# A nanobody against a UPF0033 domain

The surface this nanobody covers on its target, a UPF0033 domain-containing protein, comprises a strand near the N terminus, part of a helix, and neighboring strand and loop residues. It mixes charged side chains, hydrophobic ones and exposed backbone. Every structure and outcome here is computed, and none rests on a measured affinity.

Target: MSKPLHADAEWDAGDLGCGELVLDLRKRLRAMPGGVLKVVARDIGASEDLPAWCRLTGNELLAHDPDTTSFWIRSRS

Starting nanobody: QVQLVESGGGLVQTGDSLRLSCAASGRTDSVHGMGWFRQAPGKERELVAAINVSLGMLYYADFAKGRFTISRDNAKNMLYLRMSSLKPEDTAVYYCAATTDETFSRSDSDYAYWGQGTQVTVSS

Here is the predicted structure of the unmutated complex.
Amino acid sequence: MSKPLHADAEWDAGDLGCGELVLDLRKRLRAMPGGVLKVVARDIGASEDLPAWCRLTGNELLAHDPDTTSFWIRSRS
Amino acid sequence: QVQLVESGGGLVQTGDSLRLSCAASGRTDSVHGMGWFRQAPGKERELVAAINVSLGMLYYADFAKGRFTISRDNAKNMLYLRMSSLKPEDTAVYYCAATTDETFSRSDSDYAYWGQGTQVTVSS
């Protein structure tokens, strides 16, 4: 499966930490049901926290690019 | 209750850059999204770029990625579209649009307020 190159929206989360990151991510995903959001998250914990959060909430992590700290997430609803 | 006025269009050559501006006035506190659409002769109006002003999310059409930048100045109630590396196929009337819908809107039917448009013509 190739990494998705397409996103329906982009959001630069900057250095937001885990708690604030996932709260703000949830708000954005709820604004785009079924859509794919490209998230740039530079917090070093994001690479572990975002995949786990997606599994717990039913949002789908489609791809992760560590070089650009980017995550493509499909909104569950 | 929201008025939008575009400016900055004109005649430019292939490869040039141009910045479009959109001044918003009225009940702008109710606006959750803004965007730029364009319509070339004989074609349907299409989304160029959009921003959710409350959540800071952006969208660009494929033809705009890498060449166009949408931005907003909240203090001045201005929306901008910086277009670079312009091509003849970018020739169109460009419209500023706004929505009060809290979901991230990318369809022209979701936008309630529209400017009158500004012509951009790119010569070869």

Numbering is sequential along each chain, not by an antibody scheme. The binder's CDR2 supplies L55, M57, L58 and Y59 to the starting interface, and CDR3 supplies F104 and R106. Each design modifies the best so far, called the incumbent, and is compared with it.

## Contacts with the target's D8 and R28

Design 1 makes the edit R106→F, and predicted binding is reduced. In CDR3, R106 lies against the target's D8, forming a salt bridge with its side chain and a hydrogen bond to its backbone. Phenylalanine can supply neither bond, which probably explains why no reliable pose emerges.

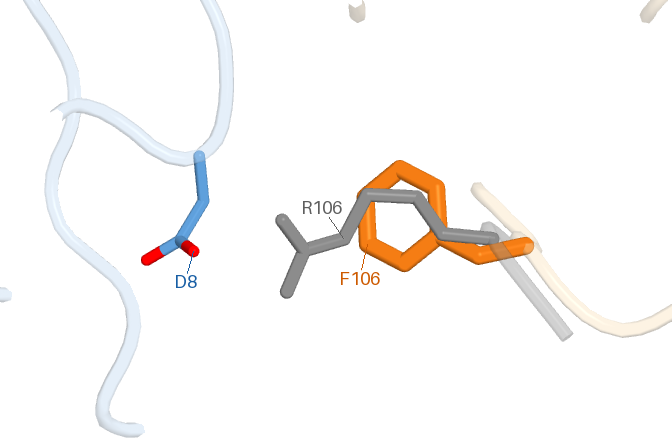
R106→F beside target D8, with the old side chain gray, the new one orange and target residues blue. Throughout, dashed lines are the polar contacts of just the one model drawn; the text counts only contacts that most of the models share.

With M57→D in CDR2, design 2 has greatly reduced predicted binding. M57 nestles against the target's M32, L37 and R28, whose side chain has a long hydrocarbon stem. The variant's placement is uncertain, but a short, charged aspartate would plausibly fill this space poorly and be costly to bury.

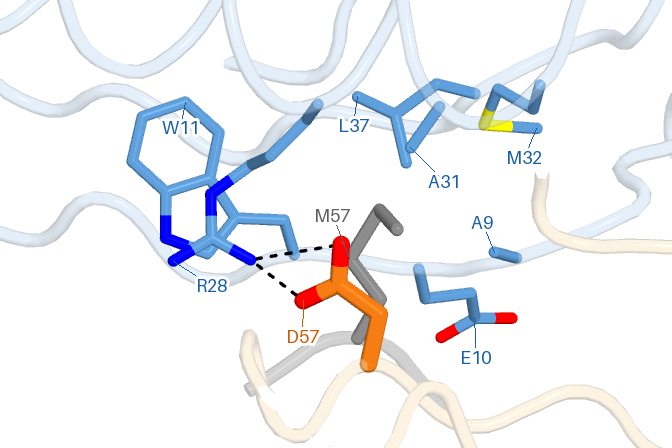
M57→D among target R28, M32 and L37.

L55→D, in design 3, also reduces predicted binding greatly. L55 rests on the target's R28 and hydrogen-bonds to it through its own backbone. Aspartate might seem a natural partner for arginine, yet no dependable pose results, suggesting that leucine's nonpolar contact matters more than an opposite charge.

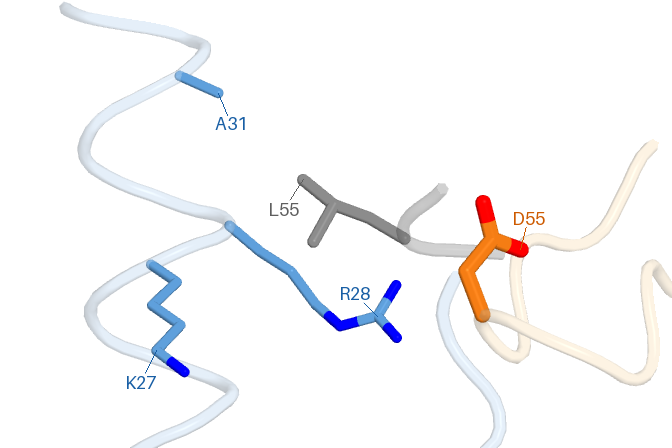
L55→D near target K27, R28 and A31.

Design 4 pairs L55→F with E102→I, and predicted binding is much reduced. Phenylalanine may be too bulky for leucine's place against the target's R28, while E102 in CDR3 only grazes the target's A31. With simultaneous edits and no trustworthy pose, the loss cannot be assigned to either.

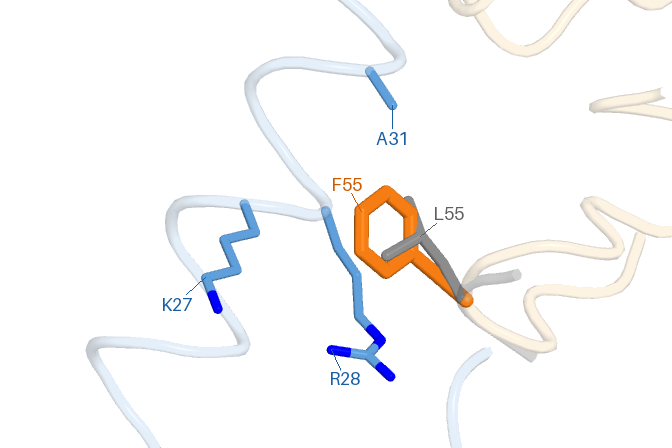
L55→F near target K27, R28 and A31.

## Packing around the target's A9 and A31

In design 5, F104→L reduces predicted binding. F104 sits against the target's A9 and makes a main-chain hydrogen bond with the target's A31. Leucine could keep that bond in principle, but the pose becomes uncertain, hinting that the broad, flat ring helps seat CDR3.

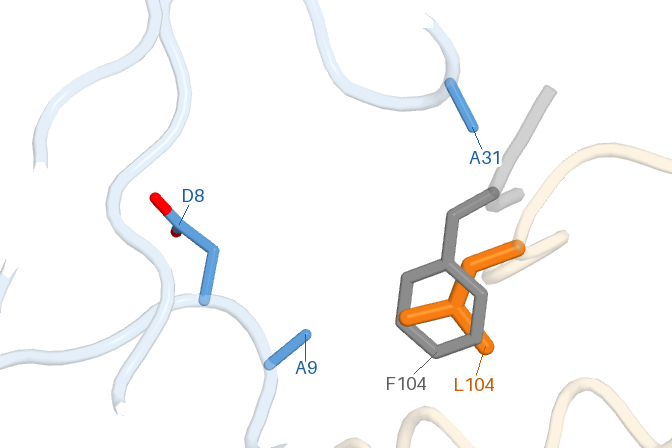
F104→L near target D8, A9 and A31.

Design 6 combines M57→L and T103→K, and predicted binding is improved. L57 retains contact with the target's R28 and L37 and exchanges M32 for W11. Where T103 merely brushed the target's A31, the longer K103 reaches P33. Either change in packing could account for the gain, and both edits enter the new incumbent.

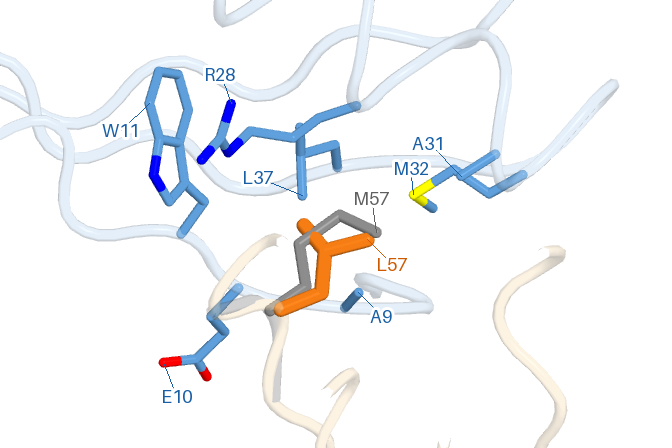
M57→L among target W11, R28, M32 and L37.

For design 7, with L57→I, K103→L and R106→K, predicted binding is greatly reduced. The edits alter the binder's contacts with the target's W11, R28 and L37, with P33, and with D8, respectively. Isoleucine branches nearer the backbone than leucine and may fit differently, but no pose is secure enough to single out a cause.

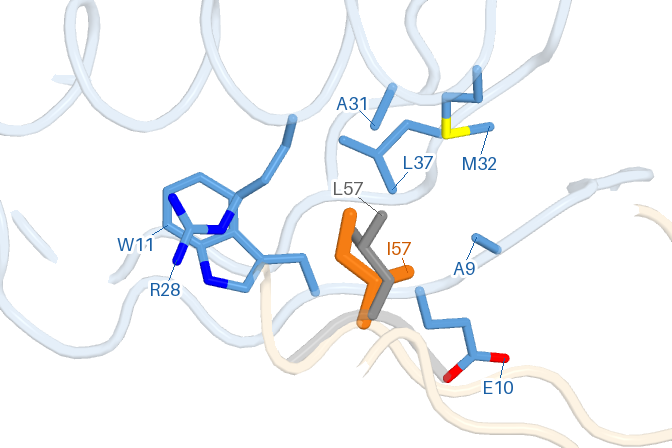
L57→I, overlaid on the earlier design's pose, among target W11, R28 and L37.

## Loop positions outside the contact surface

A112→N leaves predicted binding essentially unchanged in design 8. Neither side chain at this CDR3 position makes lasting contact with the target, so the added amide has no evident partner there. The edit is not kept.

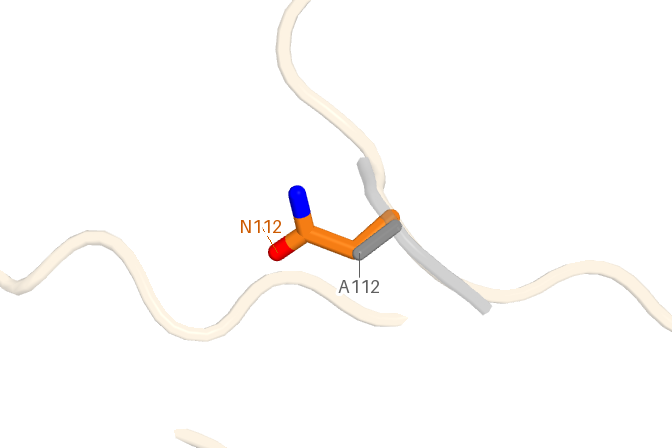
A112→N, with no target residue near enough to draw.

Design 9 introduces N52→H in CDR2, and predicted binding is greatly improved. Neither asparagine nor histidine touches the target consistently, so direct contacts do not explain the gain. Nearby, the binder's L57 shifts from the target's W11 to A9, suggesting that histidine may influence how the loop settles. This design becomes the incumbent.

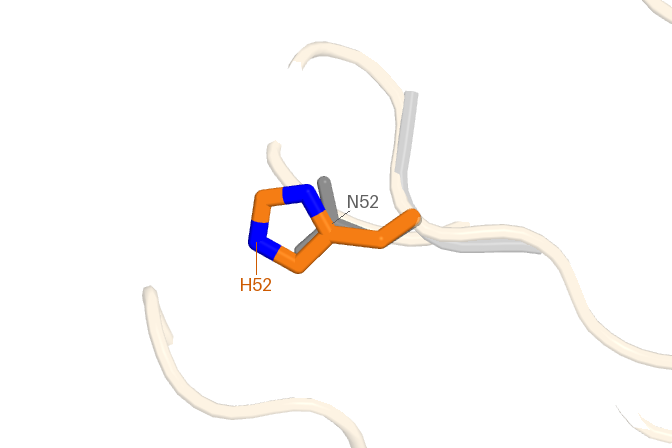
N52→H, with no target residue within drawing range.

## CDR3 and the neighboring CDR2 contact

With R106→K alone, design 10 shows about the same predicted binding. Lysine preserves both the packing and the salt bridge with the target's D8. Taken with design 1, this suggests that a positive charge on a long side chain is what counts. The incumbent stays.

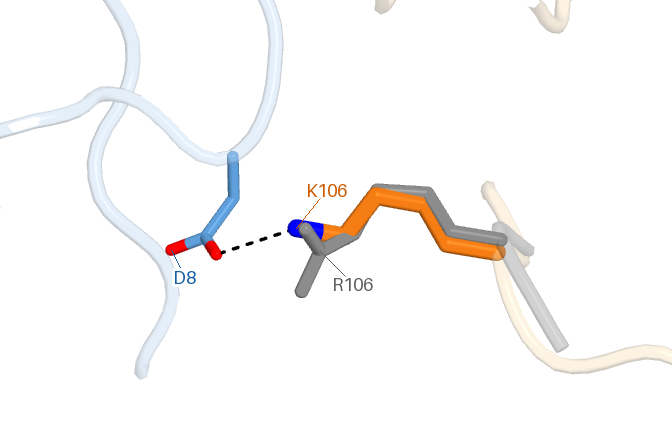
R106→K beside target D8.

Design 11 couples T100→I with R106→K, and predicted binding is again effectively unchanged. K106 pairs with the target's D8 as before, while position 100 has no stable target contact with either side chain. Neither edit is carried forward from this design.

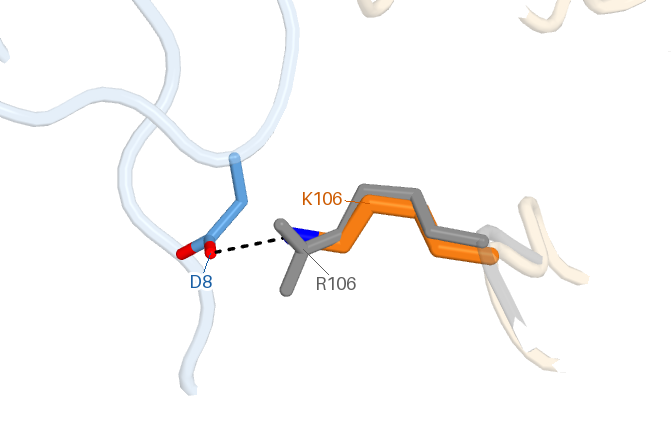
R106→K, in the design that also has T100→I, beside target D8.

F104→M greatly reduces predicted binding in design 12. The main-chain bond to the target's A31 survives, but position 104 no longer lies against A9. The binder's L57 also moves from A9 back to W11, and its Y59 loses contact with D8. As with leucine, a nonaromatic replacement seems inadequate, perhaps because the ring supports the surrounding contacts.

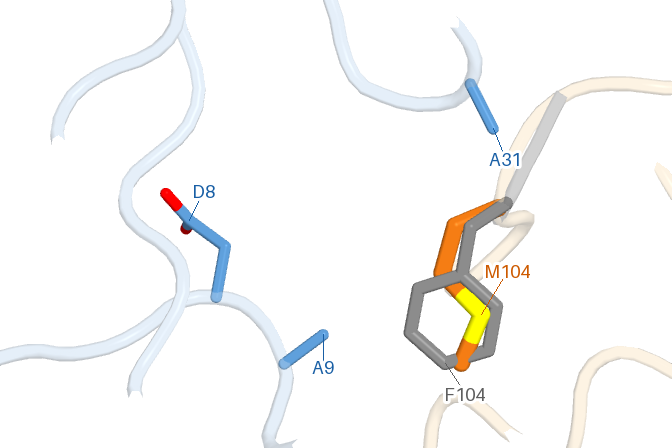
F104→M near target D8, A9 and A31.

Design 13 carries L57→E and R106→Y, and predicted binding is sharply reduced. Glutamate puts charge where leucine meets the target's A9, R28 and L37, and tyrosine cannot form the salt bridge to D8. The pose is unresolved, though earlier single edits at these positions suggest that both changes could contribute.

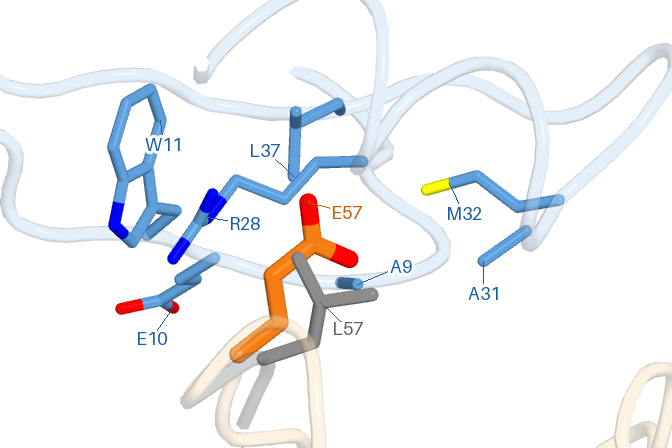
L57→E, superimposed on the earlier design's pose, among target A9, R28 and L37.

After D101→S, in design 14, predicted binding is much the same. Neither aspartate nor serine engages the target persistently, so this CDR3 charge appears dispensable. The incumbent keeps D101.

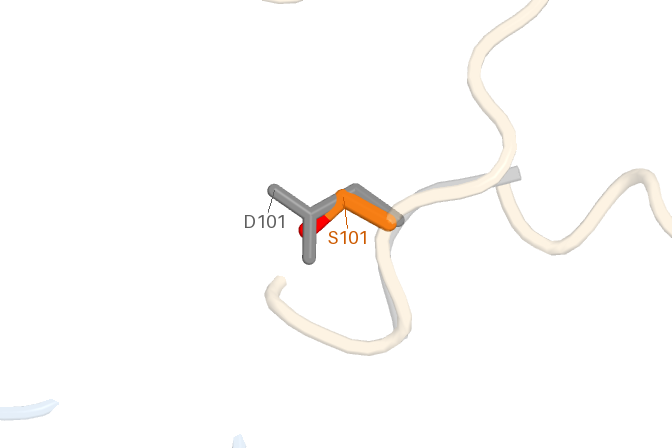
D101→S, with no target residue close enough to show.

Design 15 makes the edit L57→A, and predicted binding is greatly reduced. No credible pose is found. A methyl group probably cannot span the space that leucine fills between the target's A9, R28 and L37, implying that this position needs size as well as nonpolar character.

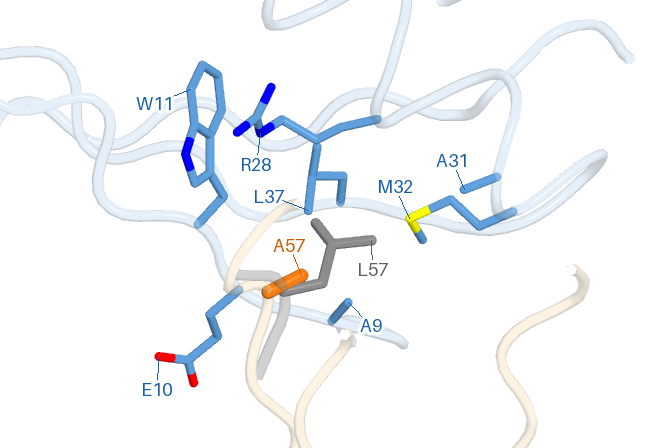
L57→A, placed on the earlier design's pose, among target A9, R28 and L37.

In design 16, S105→V, R106→K and S107→R together improve predicted binding. K106 keeps the salt bridge to the target's D8 and trades the incumbent's packing there for a hydrogen bond to D8's backbone. Positions 105 and 107 make no sustained target contact before or after. Since R106→K alone was neutral, the flanking edits probably contribute, perhaps through loop shape, but their roles cannot be separated. All three are kept.

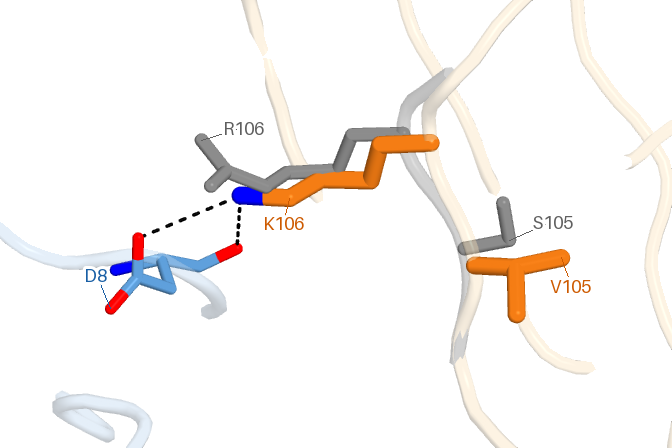
R106→K and S105→V near target D8.

## The assembled interface

Design 16 is the best overall, with a confidently modelled interface and predicted binding greatly improved over the start. It carries N52→H, M57→L, T103→K, S105→V, R106→K and S107→R.

Final nanobody: QVQLVESGGGLVQTGDSLRLSCAASGRTDSVHGMGWFRQAPGKERELVAAIHVSLGLLYYADFAKGRFTISRDNAKNMLYLRMSSLKPEDTAVYYCAATTDEKFVKRDSDYAYWGQGTQVTVSS

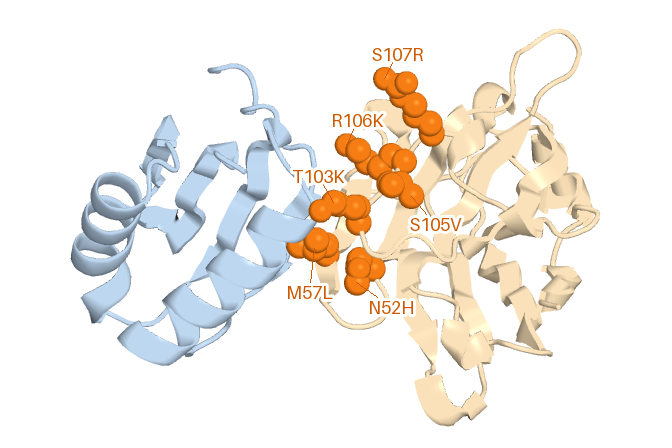
The final complex, with the target pale blue, the binder pale orange and side chains that differ from the start as orange spheres.

The predictions favor nonpolar CDR2 side chains around the target's R28: leucine at binder position 55, and leucine or methionine at 57, which also meets L37. Alongside them, the binder's L58 hydrogen-bonds backbone to backbone with the target's E10, and its Y59 rests on D8, although neither was varied. Histidine is favored at 52, apparently for indirect reasons.

In CDR3, the predictions favor phenylalanine at 104 against the target's A9, and lysine or arginine at 106 to pair with D8. K103 suits the final model, lying along the target's A31 and P33 and hydrogen-bonding to the R30 backbone, though its benefit was never isolated. V105 and R107 are supported only in combination with K106. The changes to avoid, on these predictions, are acidic residues at 55 or 57, a very small side chain at 57, loss of the ring at 104, and an uncharged aromatic at 106.